A leucine in a loop between two helices lay at the heart of the site studied here, on the pyrin domain of human apoptosis-associated speck-like protein containing a CARD (ASC). The binder was an antibody Fv.

Target sequence: MGRARDAILDALENLTAEELKKFKLKLLSVPLREGYGRIPRGALLSMDALDLTDKLVSFYLETYGAELTANVLRDMGLQEMAGQLQAATHQ

Starting design: VH: QITLKESGPTLVKPTQTLTLTCTFSGFSDSDDVMGISWIRQPPGKALEWLASIWYDDDKHYNPSLKSRLTVTKDTSKNQVVLTMTNMDPVDTATYYCARDRHIIMDYWGQGTLVTVSS VL: DIQMTQSPSSLSTSVGDRVTITCRASQDISKHLAWYQQKPGKAPKLLIYDASILQSGVASRFSGSGSGTDFTFTISSLQPEDVATYFCQQFLLLPPTFGQGTKLEIK

Predicted starting complex, target first:
Amino acid sequence: MGRARDAILDALENLTAEELKKFKLKLLSVPLREGYGRIPRGALLSMDALDLTDKLVSFYLETYGAELTANVLRDMGLQEMAGQLQAATHQ
Amino acid sequence: QITLKESGPTLVKPTQTLTLTCTFSGFSDSDDVMGISWIRQPPGKALEWLASIWYDDDKHYNPSLKSRLTVTKDTSKNQVVLTMTNMDPVDTATYYCARDRHIIMDYWGQGTLVTVSS
Amino acid sequence: DIQMTQSPSSLSTSVGDRVTITCRASQDISKHLAWYQQKPGKAPKLLIYDASILQSGVASRFSGSGSGTDFTFTISSLQPEDVATYFCQQFLLLPPTFGQGTKLEIK
Repeated sequence: MGRARDAILDALENLTAEELKKFKLKLLSVPLREGYGRIPRGALLSMDALDLTDKLVSFYLETYGAELTANVLRDMGLQEMAGQLQAATHQ
Repeated sequence: QITLKESGPTLVKPTQTLTLTCTFSGFSDSDDVMGISWIRQPPGKALEWLASIWYDDDKHYNPSLKSRLTVTKDTSKNQVVLTMTNMDPVDTATYYCARDRHIIMDYWGQGTLVTVSS
Repeated sequence: DIQMTQSPSSLSTSVGDRVTITCRASQDISKHLAWYQQKPGKAPKLLIYDASILQSGVASRFSGSGSGTDFTFTISSLQPEDVATYFCQQFLLLPPTFGQGTKLEIK
């Protein structure tokens, strides 16, 4: 149970249902760093915030999982939430 | 219990093609695992990553060796196969397969020593 | 390729002592660093990832810290079974690259 996991969960649990749906769709197309794989679409669409947090951490590990989450939030226009997430994971 | 085991020839002549098979168990496509990597360690030297193949068949190769390497998988047999062409004595090493989470290897096979000599 | 430089190359100390090993990356890798233990004749074992997070089942005497280019691996109280070679590995960019290792022995 790391700081990054808790920060990701806090951010995703504060999304409305429509925002979470949009988050998942944008996650499917977000640019990934070379050497990183994409979470399968079928696995993603049915996840709630807790499932999605666990998947982001398991697929991308804590540090990149948090970075990627912040990137998607910014792409959605949720700049303050993305900034809060990044601040929480930097210590 | 998660296990991986390397199998294949232990002696190869220069210029021949090496084929190694990694047989794994205790995890599946639905796990947190991203794929399987191959890593080698020449005697007394540092580990060198060779290739990865991921759950979605995406493949990655060490650029310095890319022209010599091919990795494939057979999901029905829980096997990943590494092929390395044009073997040379400098390729003598212990070859490992490992479970790959973003190029972090959390479980390793025991390794197989491959000697390249006439 | 990102080069990983470990120091010291070898270390001999006593049971119960604190052990510190360092690793430096040739460029900023954030926290994308792992530590492995390799006992003689055995495969490496993952101890730490993301610079400081213990892999499941790893003893709490092992720890890691750092970010950017400078990283530290610590054994708080050395045990006889900790005799091994320890490697750092960056996982920011392909190809992942490893340090040359630090051989740890008991006096």

All structures and outcomes were computed rather than measured, and real binding may differ. Binder residues carry the prefix H: (heavy) or L: (light), target residues carry none, and numbering is sequential along each chain.

In the starting model, that leucine, L61, lay against H:I104, L:Y49 and L:F91. The light chain also met E62 to Y64, the heavy chain met S58 to Y60, and both reached the loop spanning R33 to P40. Each mutant was made from and compared with the parent sequence, the best design up to that point.

## Mutant 1

The changes were W to Y at position H:54, which had touched G37, and D to H at position L:50, which had hydrogen-bonded to T63 and the E62 and T63 backbone. Under these changes, predicted affinity fell sharply. No reliable pose emerged, possibly because histidine could not reproduce the aspartate's bonds, and neither change was kept.

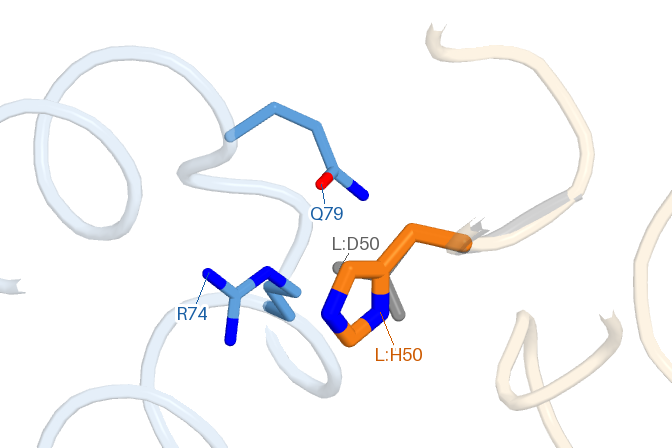
D to H at position L:50, with the old binder laid onto the new pose, showing the old side chain in gray, the new in orange, and target R74 and Q79 in blue. Dashes in these pictures mark polar contacts in a single prediction; only those that persist from model to model count as bonds in the text.

## Mutant 2

Y to W at position H:55 accompanied L to W at position L:92. The tyrosine had touched P40 and bonded to the R38 backbone, and the leucine had touched R33. Against the target, this form was predicted to perform slightly better, and it became the parent sequence. H:W55 made no stable contact, but L:W92 lay against R33 and added a backbone hydrogen bond to it, perhaps offsetting that loss.

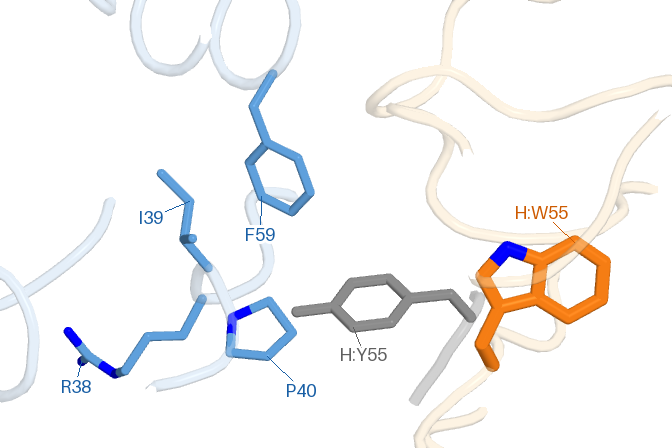
Y to W at position H:55, with target R38, I39, P40 and F59.

## Mutant 3

H to P at position H:102 was paired with W to L at position L:92, beside R33. The histidine had bonded to the G35, G37 and F59 backbone and touched Y36 and Y60. The net prediction was poorer binding. Proline, which cannot donate hydrogen bonds, only rested against Y36 and F59 to L61. The bond to R33 also disappeared, so either loss may have mattered.

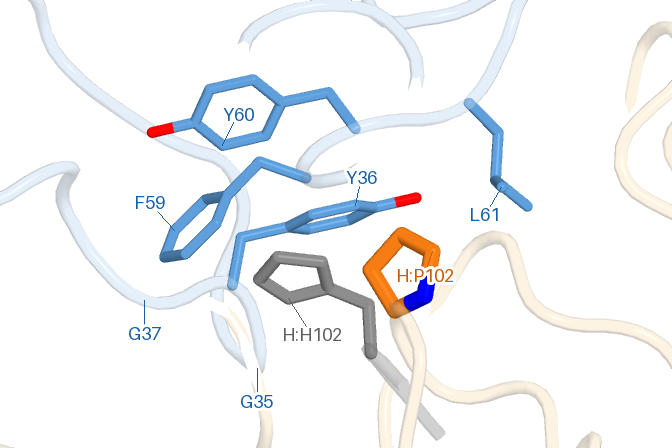
H to P at position H:102, with target G35 to G37 and F59 to L61.

## Mutant 4

I to F at position H:36, which had no stable target contact, joined W to L at position L:92, beside R33. With this pair, modelled affinity declined. Leucine again touched R33 without the backbone bond, and H:D32 lost K55 and S58, either of which could have contributed.

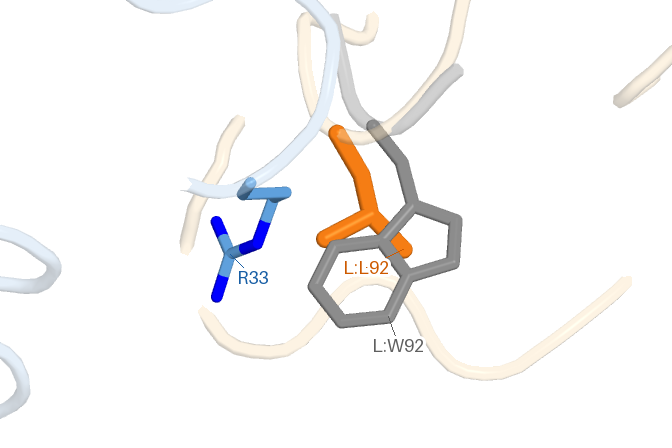
W to L at position L:92, with target R33.

## Mutant 5

The changes were M to N at position H:34, which had contacted G37 and F59, and F to D at position L:91, which had contacted L61. This form was predicted to perform far worse than the parent sequence. The complex could not be modelled confidently, plausibly because polar groups suited neither nonpolar contact.

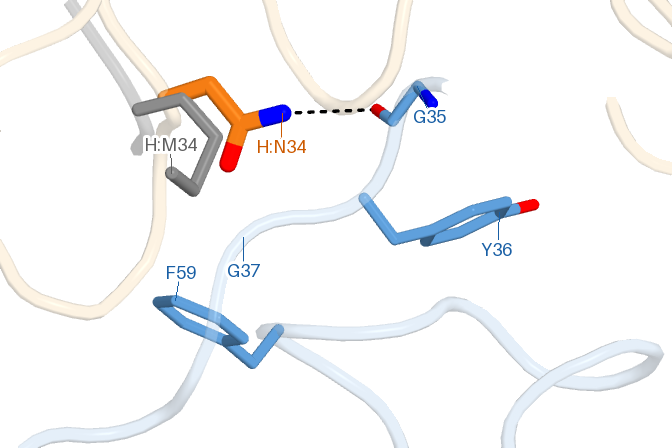
M to N at position H:34, with target G35 to G37 and F59.

## Mutant 6

I to L at position H:103, which had grazed G35, came with F to Y at position L:91, against L61. The computed result was much poorer binding, without a dependable pose. A hydroxyl may have been costly to bury near L61, although the two changes were not separated.

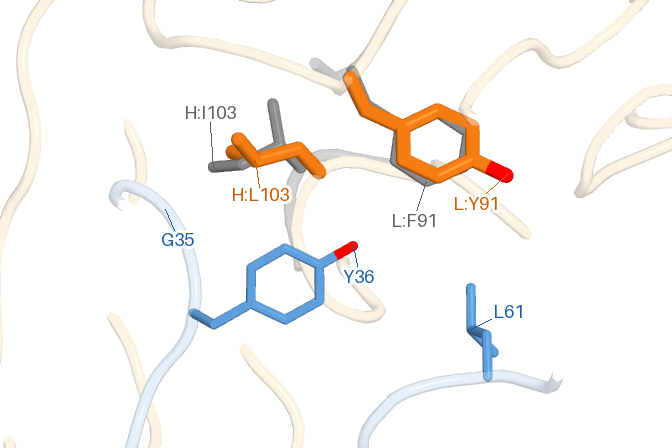
F to Y at position L:91 and I to L at position H:103, with target G35, Y36 and L61.

## Mutant 7

W to Q at position L:92 and L to R at position L:94 replaced residues lying against R33 and against E34 and G35, respectively. Under these changes, expected affinity dropped steeply, and the binder's placement became uncertain. Flexible polar side chains may have covered this loop poorly, even with a positive charge offered to E34.

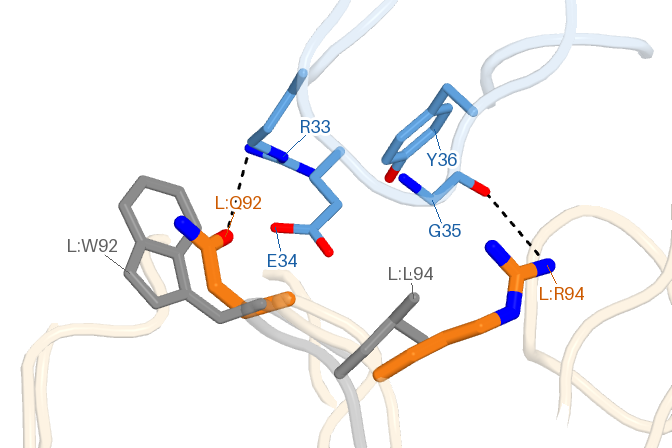
L to R at position L:94 and W to Q at position L:92, with target R33 to Y36.

## Mutant 8

D to Y at position H:32 was combined with F to D at position L:91. The original aspartate had formed a salt bridge with K55 and a hydrogen bond to S58, while the phenylalanine had touched L61. Against the target, this form fared far worse in the prediction and found no settled pose. The resemblance to mutant 5 suggested that charge beside L61 was unfavorable.

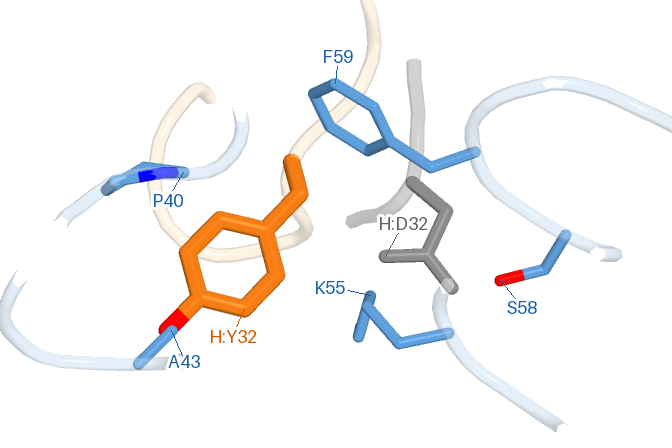
D to Y at position H:32, with target P40, A43, K55, S58 and F59.

## Mutant 9

G to V at position H:35, which had no consistent target contact, accompanied W to L at position L:92, beside R33. Overall, predicted binding was much poorer, with no credible pose. Because leucine at L:92 had allowed a pose before, valine was the likelier cause, perhaps by crowding the antibody's own fold.

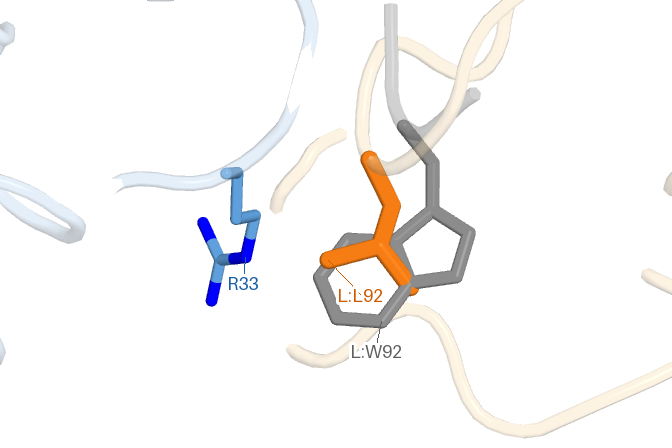
W to L at position L:92, with target R33.

## Mutant 10

The changes were D to N at position H:100, which had no stable contact, and H to G at position H:102, which had engaged G35 to G37, F59 and Y60. Under these changes, predicted affinity rose greatly, and both were carried forward. H:G102 formed a backbone-to-backbone hydrogen bond with F59, while H:N100 stayed unengaged. H:W54 and H:W55 gained bonds to the G35 and R38 backbone, respectively, although H:D32 lost its bond to S58. Removing the histidine side chain may have let the surfaces settle together, but the asparagine could also have contributed.

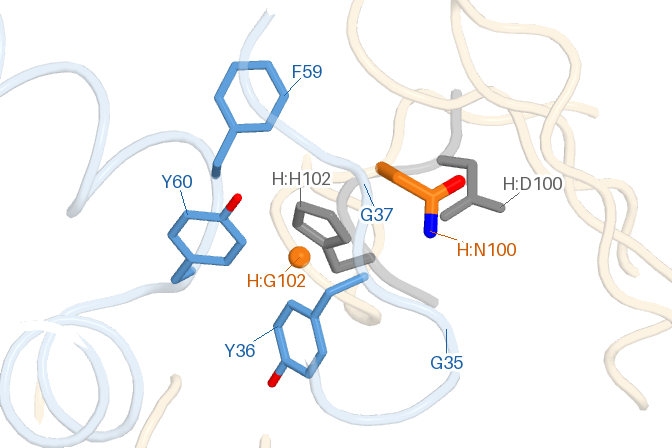
H to G at position H:102 and D to N at position H:100, with target G35 to G37, F59 and Y60.

## Mutant 11

G to I at position H:102, which had bonded to F59, was paired with D to F at position L:50, which had bonded to E62 and T63. This form was expected to perform far worse than the parent sequence. No trustworthy pose remained. Isoleucine may have crowded the F59 region, and the phenylalanine ring could not replace the aspartate's hydrogen bonds.

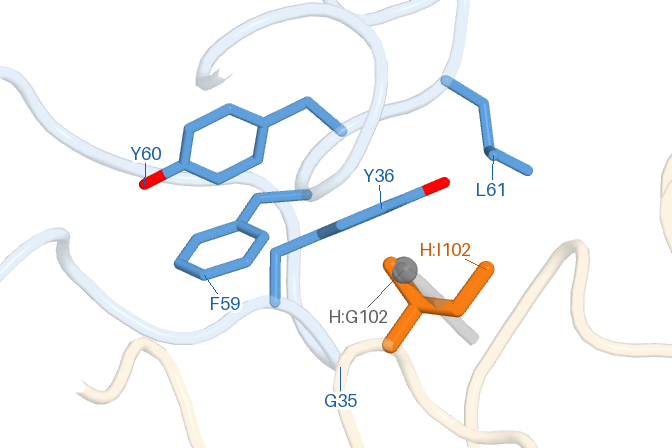
G to I at position H:102, with target G35, Y36 and F59 to L61.

## Mutant 12

I to V at position H:104, against L61, joined D to I at position L:50, the partner of E62 and T63. The net prediction was much weaker binding, with the pose unresolved. Reduced cover for L61 and the missing carboxylate were both plausible causes.

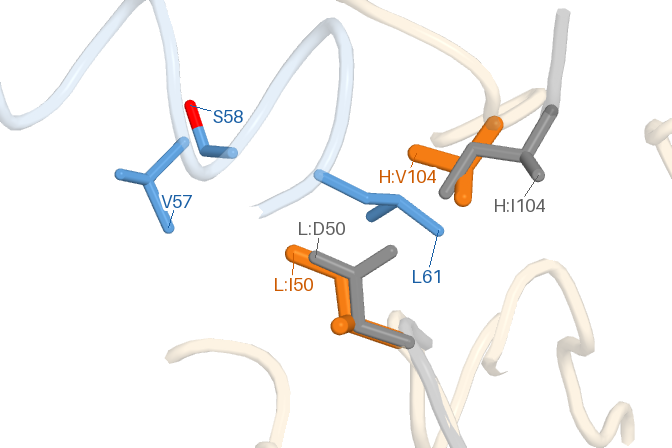
D to I at position L:50 and I to V at position H:104, with the old binder laid onto the new pose and target V57, S58 and L61.

## Mutant 13

D to L at position H:29 and V to G at position H:33 replaced residues without steady target contacts. With this pair, computed affinity increased, and the mutant became the parent sequence. H:G33 only brushed R38, P40 and F59, and H:L29 remained unengaged. The salt bridges from H:D32 to K55 and H:R101 to E62 were lost, so the contacts did not explain the gain.

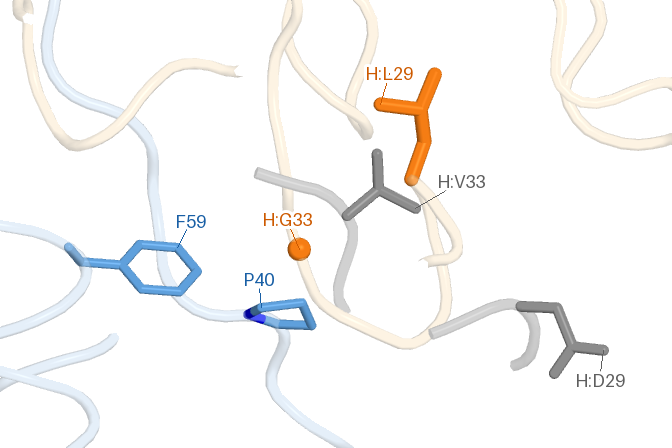
V to G at position H:33 and D to L at position H:29, with target P40 and F59.

## Mutant 14

H to Y at position H:60, against G35, came with W to P at position L:92, which had touched and bonded to R33. Against the target, this form was predicted to perform far worse. Tyrosine additionally reached E34, but proline scarcely met R33 and lost the backbone bond, which probably outweighed the added contact.

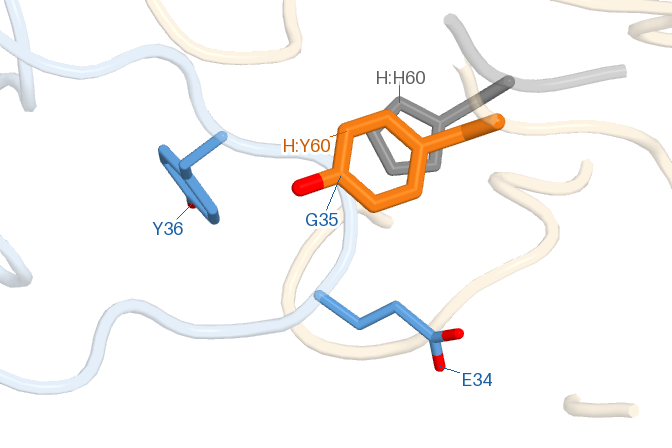
H to Y at position H:60, with target E34, G35 and Y36.

## Mutant 15

The changes were R to L at position H:101, which had touched L61 and bonded to the V57 backbone, and D to K at position L:50, bonded to E62 and T63. The modelled result was much poorer binding, without a reliable pose. Neither new side chain seemed able to sustain the old bonds, since leucine cannot donate them and charged lysine cannot accept them.

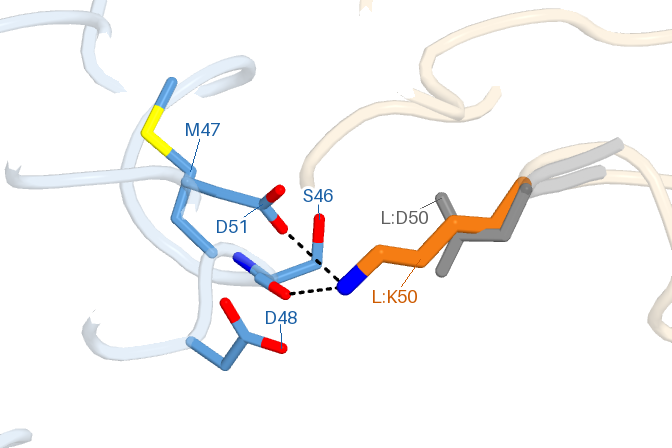
D to K at position L:50, with the old binder laid onto the new pose and target S46, M47, D48 and D51.

## Mutant 16

W to H at position H:54 accompanied I to V at position H:104, against L61. The tryptophan had covered Y36 and G37 and bonded to the G35 backbone. Under these changes, predicted affinity fell sharply. Valine still met L61, but histidine merely grazed G35, and the bonds from H:W55 to R38 and H:G102 to F59 disappeared. The large indole may therefore have helped seat its neighbors.

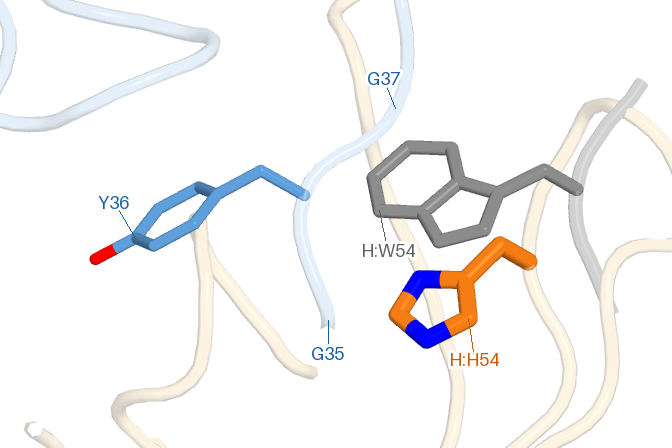
W to H at position H:54, with target G35, Y36 and G37.

## Mutant 17

I to L at position H:103, against G35 and Y36, joined H to F at position L:32, which had lightly touched Y36, T63 and Y64. This form was predicted to perform slightly better than the parent sequence and replaced it. Leucine preserved the existing contacts, while phenylalanine lay more fully against T63 and Y64, possibly explaining the gain. Tolerance of leucine here pointed to L:Y91 as the problem in mutant 6, albeit in a different background.

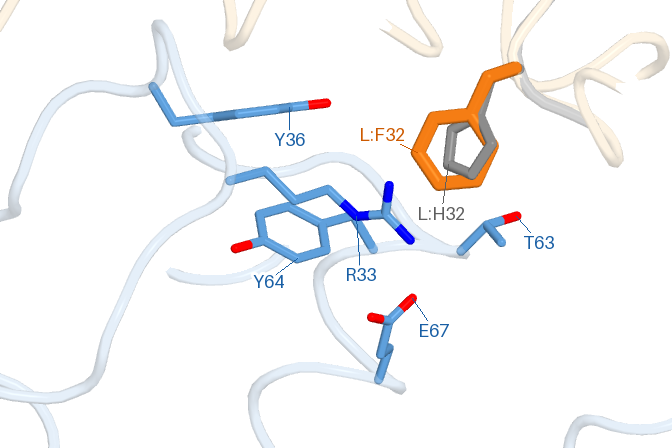
H to F at position L:32, with target R33, Y36, T63, Y64 and E67.

## Mutant 18

F to Y at position L:32, against T63 and Y64, was paired with I to N at position L:53, against E62. On balance, predicted binding was about unchanged, and the parent sequence was retained. Tyrosine kept the ring contacts and added a hydrogen bond to E67, while asparagine touched M1 instead of E62. These effects may have been small or may have cancelled.

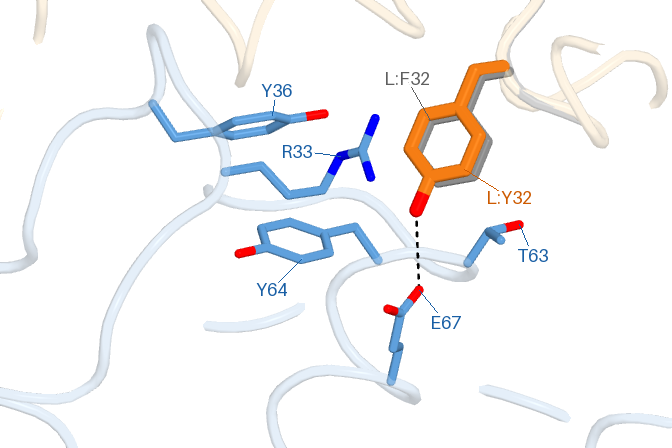
F to Y at position L:32, with target R33, Y36, T63, Y64 and E67.

## Mutant 19

The changes were F to L at position L:32, against T63 and Y64, and D to N at position L:50, bonded to E62 and T63. Under these changes, expected affinity dropped steeply, and no convincing pose was found. Any relief of repulsion from E62 was apparently outweighed by losing the carboxylate, the aromatic ring, or both.

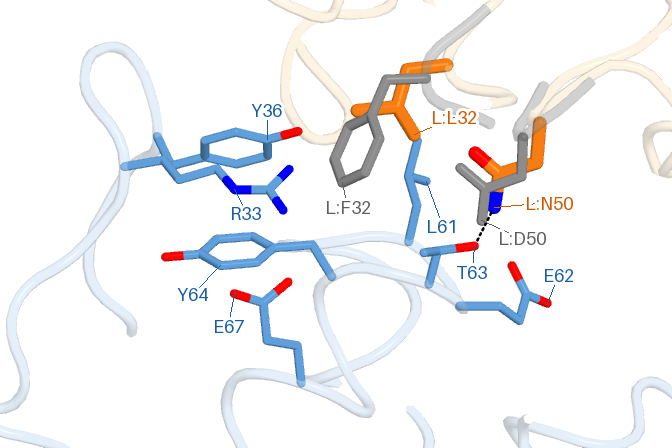
D to N at position L:50 and F to L at position L:32, with target R33, Y36, L61 to Y64 and E67.

## Final design and preferences of the site

Mutant 17 was the best design overall, with a confidently modelled interface and far better predicted binding than the start. It also carried the changes from mutants 2, 10 and 13.

Final sequence: VH: QITLKESGPTLVKPTQTLTLTCTFSGFSLSDDGMGISWIRQPPGKALEWLASIWWDDDKHYNPSLKSRLTVTKDTSKNQVVLTMTNMDPVDTATYYCARNRGLIMDYWGQGTLVTVSS VL: DIQMTQSPSSLSTSVGDRVTITCRASQDISKFLAWYQQKPGKAPKLLIYDASILQSGVASRFSGSGSGTDFTFTISSLQPEDVATYFCQQFWLLPPTFGQGTKLEIK

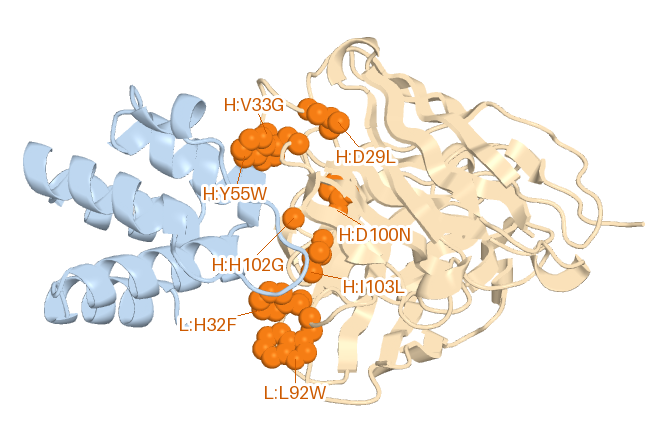
The final complex, with the target in pale blue, the binder in pale orange, and side chains differing from the start as orange spheres.

Because changes came in pairs, preferences at single positions remained inferences. The predictions favored a hydrophobic surround for L61, supplied by H:I104, L:Y49 and L:F91, and phenylalanine or tyrosine at L:32 against T63 and Y64. Along the R33 to P40 loop, they favored tryptophans at H:54, H:55 and L:92, supported by H:H60 and aliphatic side chains at H:103 and L:94.

The favored polar contacts were mostly with the target backbone, from H:W54, H:W55, H:R101, H:G102 and L:D50, whereas the heavy-chain salt bridges appeared dispensable. Aspartate was preferred at L:50 despite the like charge of E62, as every mutant replacing it lacked a reliable pose. Glycine was favored at H:102 and H:35. The predictions argued against added bulk at those two positions, a charge or hydroxyl at L:91, smaller rings at H:54, and giving up the tryptophan beside R33.